Client: The target is a YdhG-like domain-containing protein from unclassified Acidobacteriota.

Target sequence: MPDKTTFDVTFKTLRGILKPHAKRLLVQADTPALYTLALRDVNDRVGRPMFFGCVRKGKAYVSYHLMGFYGNPGLVKKLSPGLRKRMQGKTCFNFTTIDPDHVKELTAVTKRSVARFNKKTLEKILPW

Starting nanobody, numbered sequentially along the chain: QVQLVESGGGVVQAGGSLRLSCAASGSNVFYIRMAWYRQAPGNVRRLVAAIKLLSDATNYEDSVRGRFTISRDNAENTVSLQMNSLKPEDTAIYYCNVKYFDSDTPSFEESWGQGTQVTVSS

Computed backbone of the complex, before any changes:
């Protein structure tokens, strides 16, 4: 099990990837253990915004979730083998520590996901 | 976890009509797409009709196009399948399906209904 300092550093690092996008998105949670962004202009019929991504400090892992990977194999192909090995399911990465090279990769794909994942393109990239 | 309740199946003569209904319920979910599938004896389950819930875009299997209409009720996360000009080959178990995002996990999920029998007699 990683120590508290390593988990806190990992969380803060991953949160730093999401935080620059908060101006274009909605901050739905901002605690020492959870930072969540949602889409500003995609809402269901009761007005709840669509999830974009989050970083969550759990007991075993710090998890980075990015909805933009769903149904987007081109984005997954841009990842290094080392980062792909950390994927759980289709939209989640689990970390006990964080590699600076993986931070660089996540920064790039997160920026591409913000640009791509919007009302106009959302239903084209989500499966039937 | 989203629960689906299907209704409207039954026995009808060829040329007749039926309307299937599927109501979705769940907490902290974002509904993406609802659909009807069917499975005839000895065959695989196949898509009949689907509706994307952000745009109301629809998609139909070729054999039902022009005869079946999928629609949603704005108030209740309910989709209906209006089935007109029914043929014996439409006889199947019809299943409701939903794709949604669960904010609590968070993850994309899928749920199925229990199925409702449609029997079209000649």
């Amino acid at each position: 099990m990683p120590d508290k300092t390593t988990f806190d550093v990992t969380f803060k690092t991953l949160r730093g990837i999401l935080k620059p996008h908060a101006k274009r998105l909605l901050v739905q949670a901002d605690t020492p253990a959870l930072y969540t962004l949602a889409l500003r202009d995609v809402n269901d019929r009761v007005g709840r915004p669509m999830f974009f991504g989050c970083v969550r400090k759990g007991k075993a892992y710090v998890s980075y979730h990015l909805m933009g990977f769903y149904g987007n194999p081109g984005l997954v192909k841009k990842l290094s083998p080392g980062l792909r090995k950390r994927m759980q399911g289709k939209t989640c990465f689990n970390f006990t520590t964080i590699d600076p090279d993986h931070v660089k990769e996540l920064t790039a794909v997160t920026k591409r996901s913000v640009a791509r994942f919007n009302k106009k393109t959302l239903e084209k990239i989500l499966p039937w | 976890q989203v629960q689906l309740v299907e209704s409207g199946g039954g026995v009808v003569q060829a040329g007749g009509s039926l309307r299937l209904s599927c109501a979705a319920s769940g907490s902290n979910v974002f509904y993406i797409r609802m659909a009807w599938y069917r499975q005839a004896p000895g065959n695989v389950r196949r898509l009949v009709a689907a509706i994307k819930l952000l745009s109301d875009a629809t998609n139909y299997e070729d054999s039902v196009r022009g005869r079946f209409t999928i629609s949603r009720d704005n108030a209740e996360n309910t989709v209906s399948l209006q089935m007109n000009s029914l043929k014996p080959e439409d006889t199947a178990i019809y299943y409701c399906n939903v794709k949604y995002f669960d904010s609590d996990t968070p993850s994309f999920e899928e749920s199925w209904g229990q199925g409702t029998q449609v029997t079209v007699s000649s």

Consultant: All the structures and binding effects we discuss come from a prediction model, not from laboratory measurement.

Client: What does Phe30Leu/Leu53Ile/Ser55Asn do to the nanobody?

Consultant: It underperforms badly in silico, with no reliable binding pose. In the starting design, CDR1's Phe30 lies against target Val42, Asn43, Asp44, Pro49 and Met50, while CDR2's Ser55 hydrogen-bonds to target Glu123 and Leu53 only grazes it. Leucine may cover Phe30's patch poorly, but the three mutations cannot be separated.

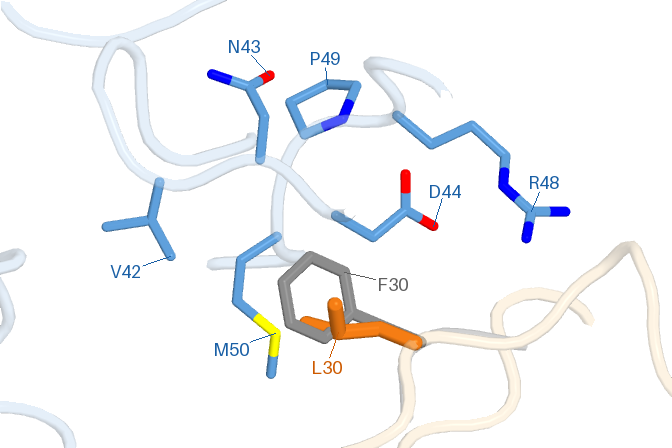
Phe30Leu, overlaid on the earlier pose near target Val42, Pro49 and Met50, with the old side chain gray, the new orange and target residues blue. Only one of the repeated predictions is pictured each time, with dashes for its possible hydrogen bonds; the text counts only contacts that most of the models share.

Client: And Phe30Tyr/Asp104Asn?

Consultant: The predicted effect is negative. Tyr30 keeps the packing and adds hydrogen bonds to the backbone of target Arg48 and Pro49. However, CDR3's position 104 loses its backbone hydrogen bond to target Arg56, and framework Arg72 leaves target Arg45. Extra hydrogen bonds need not pay, since polar groups must shed water to form them.

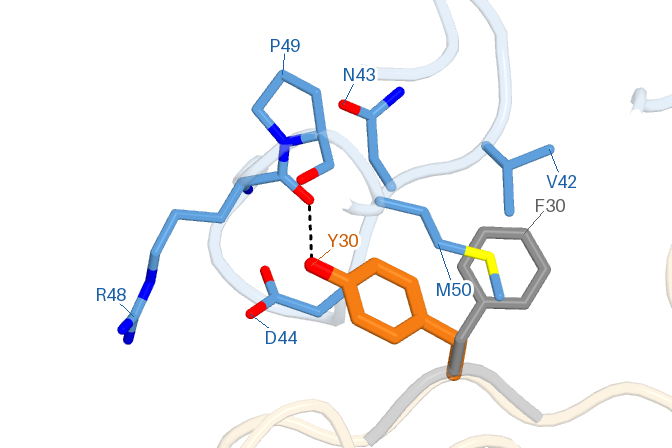
Phe30Tyr beside target Arg48 and Pro49, with the old binder overlaid on the new pose.

Client: How does Lys52Arg/Phe101Leu fare?

Consultant: The calculation sees little difference, so the starting design remains the current lead. In CDR2, Arg52 preserves lysine's contacts with target Glu123 and Trp128 and adds a hydrogen bond to target Leu126's backbone. In CDR3, Leu101 stays on target Phe51 while trading Met50 for Met67. Both mutations conserve the side chain's character, which may explain the tolerance.

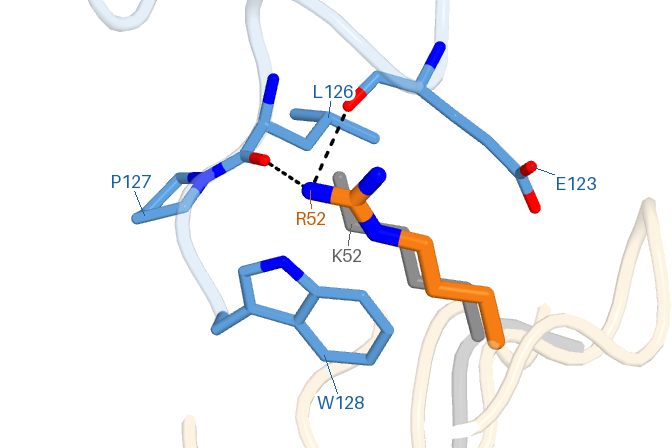
Lys52Arg with target Glu123, Leu126 and Trp128.

Client: What about Lys52Asn/Phe101Trp?

Consultant: That pair is strongly disfavored by the calculation, which finds no convincing complex. Asparagine may be too short to reach target Glu123's backbone and lie along Trp128 as lysine does. The larger ring at 101 arrives with it, so the cause is uncertain.

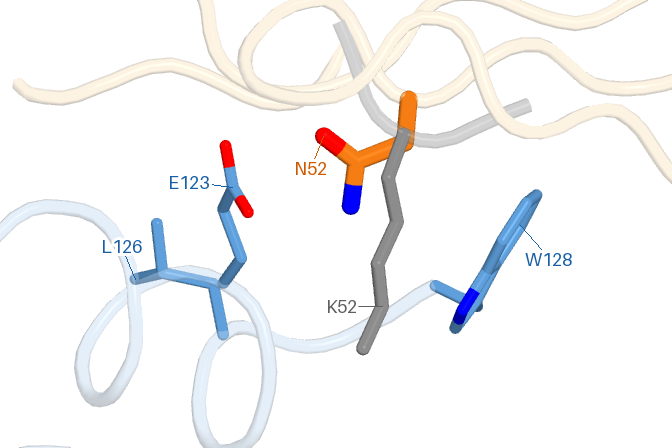
Lys52Asn with target Glu123, Leu126 and Trp128.

Client: What happens with Ile51Ser/Leu54Arg?

Consultant: It falls far behind in silico, and its placement is unresolved. CDR2's Leu54 normally nestles against target Val42, Leu122 and Glu123, a partly greasy spot that may not suit a positive charge. Ile51 hardly meets the target, though serine there could weaken the nanobody's own packing.

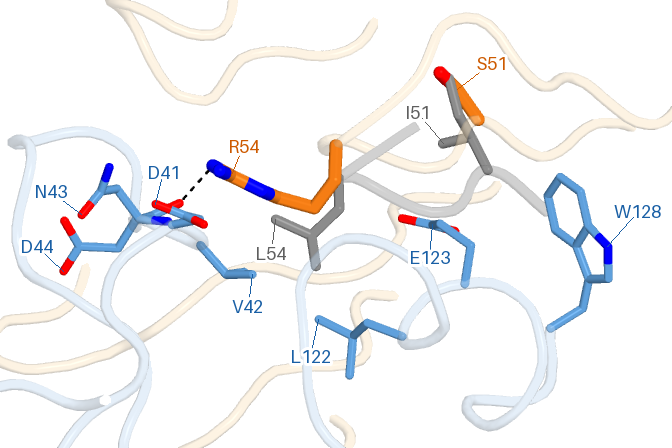
Leu54Arg and Ile51Ser with target Val42, Leu122, Glu123 and Trp128.

Client: Suppose the step is Arg33Trp/Ser55Tyr/Pro106Leu?

Consultant: The predicted effect is neutral, and the current lead stays. CDR1's Trp33 gives up arginine's hold on target Trp128. Tyr55 replaces hydrogen bonds to target Glu123 with packing, while Lys52 gains a salt bridge to that glutamate. CDR3's Leu106 rests on target Phe51 and His65, as proline does. Gains and losses may cancel.

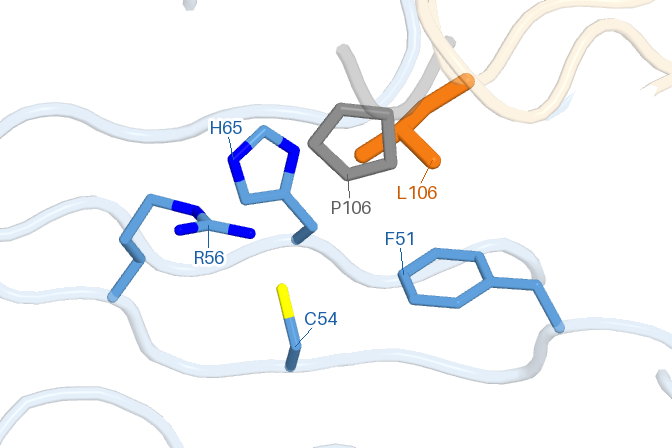
Pro106Leu with target Phe51 and His65.

Client: And Ala57Arg/Phe108Ile?

Consultant: It performs about level in silico and is not kept. CDR2's position 57 stays at the fringe of the interface. CDR3's Ile108 retains target Met67 and Tyr70 but loses Met50 and Leu126, so a smaller hydrophobic residue appears workable here.

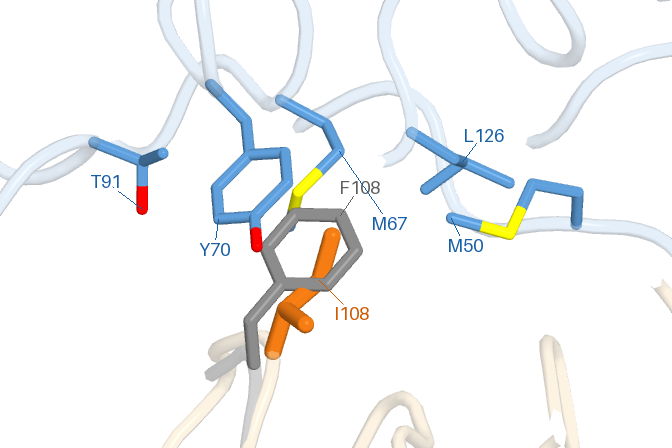
Phe108Ile with target Met50, Met67, Tyr70 and Leu126.

Client: What comes of Arg33Tyr/Pro106Leu?

Consultant: This pair outperforms the start in silico and becomes the current lead. Arg33 contacts only target Trp128, whereas Tyr33 spreads across target Leu126, Pro127 and Trp128, a nonpolar surface suited to a ring. Lys52 shifts its hydrogen bond from target Glu123's backbone to Trp128's, and Leu106 keeps proline's partners. The broader packing plausibly helps, though neither mutation is tested alone.

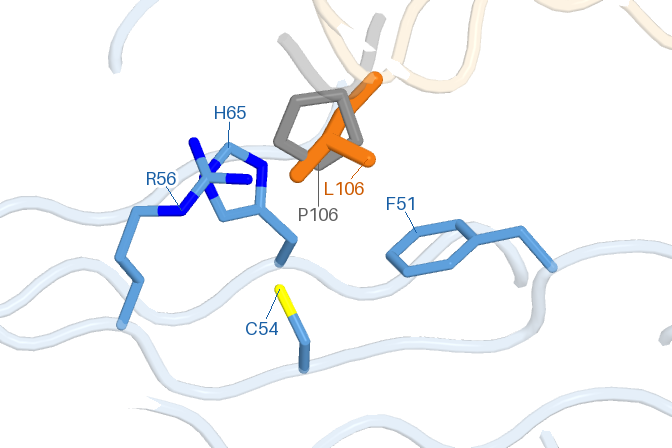
Pro106Leu against target Phe51 and His65.

Client: From there, what about Ser55Tyr/Phe101Leu/Phe108Tyr?

Consultant: The predicted effect is sharply negative, with no dependable pose. In the current lead, Phe108 sits among target Met50, Met67, Tyr70, Leu122 and Ile125, where burying a hydroxyl could be costly. The other two mutations each appear in earlier neutral steps, so suspicion falls on Tyr108 or the combination.

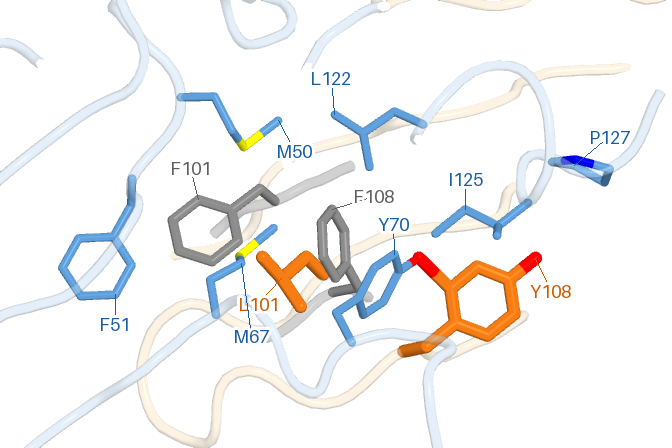
Phe108Tyr and Phe101Leu with target Met50, Phe51, Met67 and Tyr70.

Client: How about Phe101Trp/Leu106Asp/Ser107Thr?

Consultant: The calculation disfavors it heavily. Trp101 keeps phenylalanine's contacts with target Met50, Phe51 and Met67, and position 107 has no stable partner either way. Asp106 only brushes target Phe51 and His65, where leucine packs firmly. A short, charged side chain is a likely mismatch for those rings.

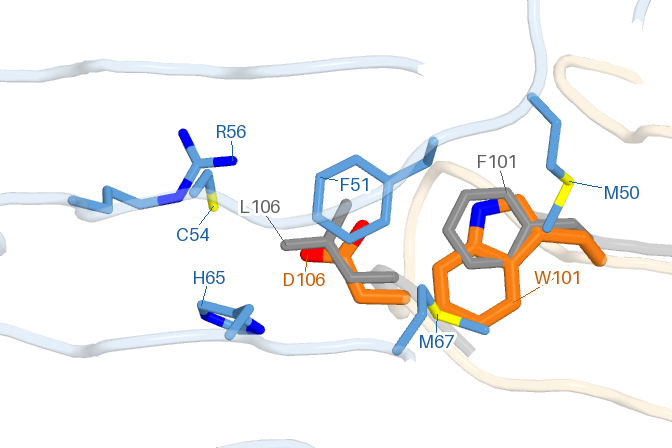
Phe101Trp and Leu106Asp with target Met50, Phe51, His65 and Met67.

Client: And Asp56Glu/Phe101Leu/Leu106Gly?

Consultant: It underperforms by a wide margin in silico, leaving no trustworthy pose. Glycine removes the side chain covering target Phe51 and His65 and may loosen CDR3, just as its neighbor at 101 shrinks. CDR2's Asp56 has no consistent target contact in the current lead, so the contacts say little about that mutation.

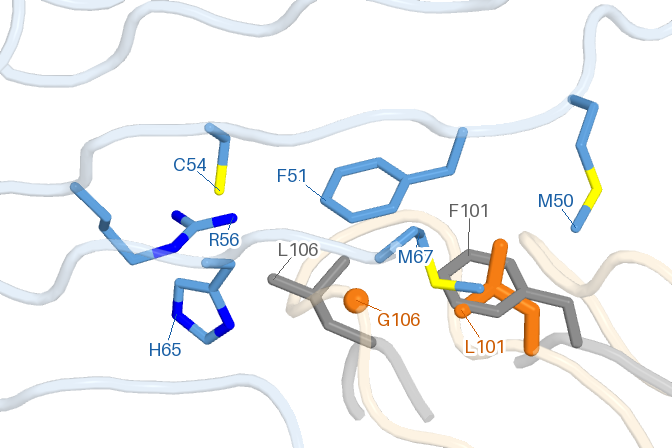
Leu106Gly and Phe101Leu with target Phe51, His65 and Met67.

Client: What does Ile32Leu/Phe101Trp/Ser103Asp give?

Consultant: It is favored by the calculation and takes over as the current lead. CDR1's Leu32 adds target Leu122 to its contact with Leu126. Trp101 offers a broader ring to the same target Met50, Phe51 and Met67. CDR3's position 103, previously unengaged, forms a salt bridge with target Arg48, which also hydrogen-bonds to nanobody Asn28. Any of these could contribute, and tryptophan alone seems unlikely to explain the earlier setbacks.

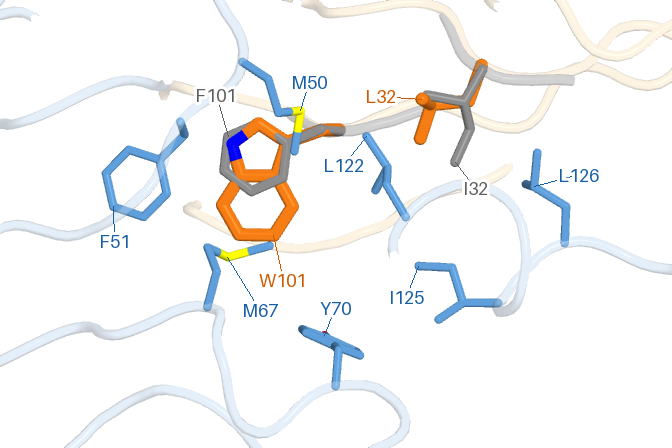
Phe101Trp and Ile32Leu with target Met50, Phe51, Met67, Leu122 and Leu126.

Client: What about Tyr33Trp/Asp56Asn/Phe108Lys on that design?

Consultant: The predicted effect is strongly negative. Lys108 keeps only target Tyr70 from phenylalanine's hydrophobic pocket, probably a poor home for a charge. Asn56 forfeits the salt bridge that Asp56 makes with target Arg45 in the current lead, and Trp33 slides from target Leu126 toward Trp128.

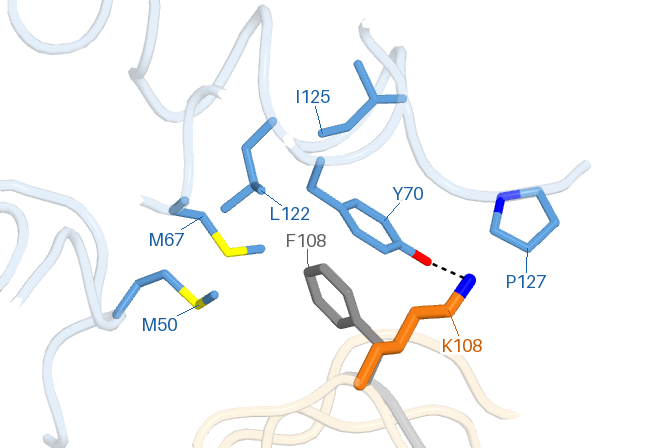
Phe108Lys with target Met50, Met67, Tyr70, Leu122 and Ile125.

Client: And Val29Gln/Leu53Glu/Leu54Arg?

Consultant: It is markedly disfavored by the calculation. CDR1's position 29 remains peripheral, and Glu53 gains a salt bridge to target Arg45. But Arg54, despite a hydrogen bond to target Asn43's backbone, abandons leucine's packing on target Lys119, Leu122 and Glu123. Both steps containing Arg54 fare poorly, suggesting that this packing matters.

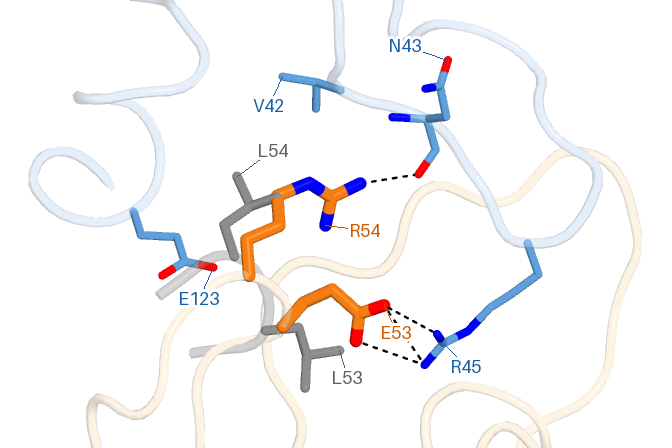
Leu54Arg and Leu53Glu near target Val42, Asn43, Arg45 and Glu123, with the old binder overlaid on the new pose.

Client: How does Phe30Trp/Lys52Phe come out?

Consultant: It underperforms severely in silico, without a credible docking arrangement. Tryptophan may crowd Phe30's site between target Val42 and Met50. Phenylalanine at 52 cannot supply lysine's hydrogen bond to target Trp128's backbone. Either could be responsible.

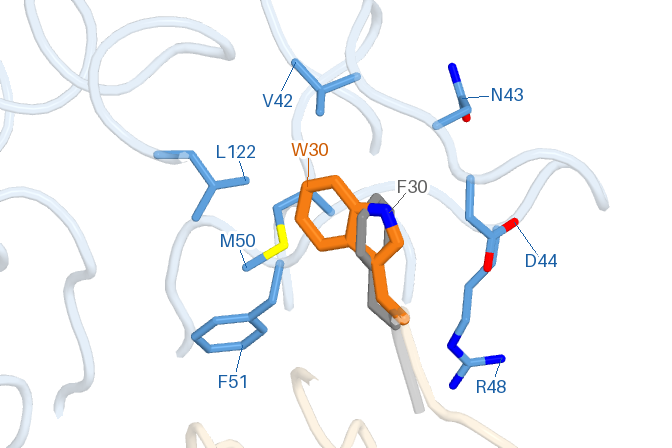
Phe30Trp, overlaid on the earlier pose near target Val42, Arg48 and Met50.

Client: What about Val29Ile/Phe30Tyr/Asp56Glu?

Consultant: The predicted effect is negative, and large. Tyr30 again hydrogen-bonds to the backbone of target Arg48 and Pro49, while Ile29 scarcely reaches the target. Glu56 loses the salt bridge to target Arg45 despite keeping the charge, and Tyr33 comes off target Leu126 and Pro127. Small changes in length or polarity may shift the whole fit.

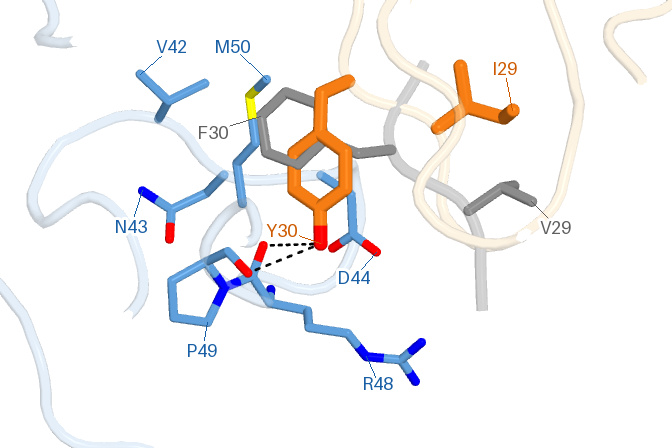
Phe30Tyr and Val29Ile with target Asp44, Arg48 and Pro49.

Client: Which design is best overall, and what does this target want?

Consultant: The best carries Ile32Leu/Arg33Tyr/Phe101Trp/Ser103Asp/Pro106Leu. It far outperforms the start in silico, with a confidently predicted interface.

Final sequence: QVQLVESGGGVVQAGGSLRLSCAASGSNVFYLYMAWYRQAPGNVRRLVAAIKLLSDATNYEDSVRGRFTISRDNAENTVSLQMNSLKPEDTAIYYCNVKYWDDDTLSFEESWGQGTQVTVSS

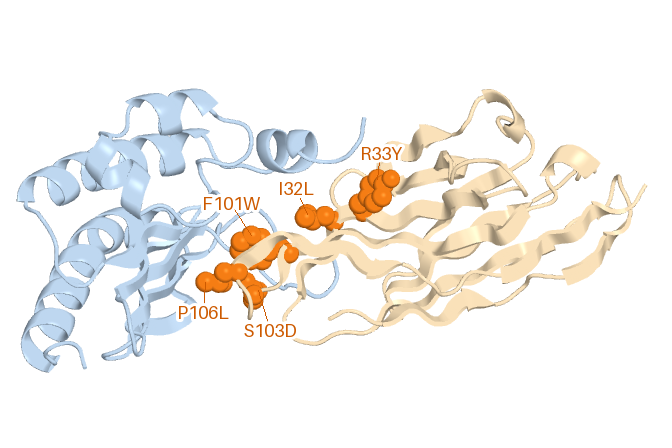
The whole final complex, with the target pale blue, the binder pale orange and side chains that differ from the start as orange spheres.

Consultant: The predictions favor broad hydrophobic coverage. CDR3 supplies it with a large nonpolar residue at 101 on target Met50, Phe51 and Met67, leucine or proline at 106 on Phe51 and His65, and a hydrophobic residue at 108 by Met67 and Tyr70. In CDR1, they favor Phe30 on the target's Val42 to Met50 loop, with Leu32 and Tyr33 around target Leu126. CDR2 fares best with Leu54 against target Val42 and Leu122, and a long, positive side chain at 52 near Glu123 and Trp128. Aspartates at 56 and 103 complement target Arg45 and Arg48.

The predictions argue against charges at 54, 106 or 108, glycine at 106, replacing Phe30, and trading packing for extra polar contacts. Since every step combines mutations, these preferences for individual positions remain inferences.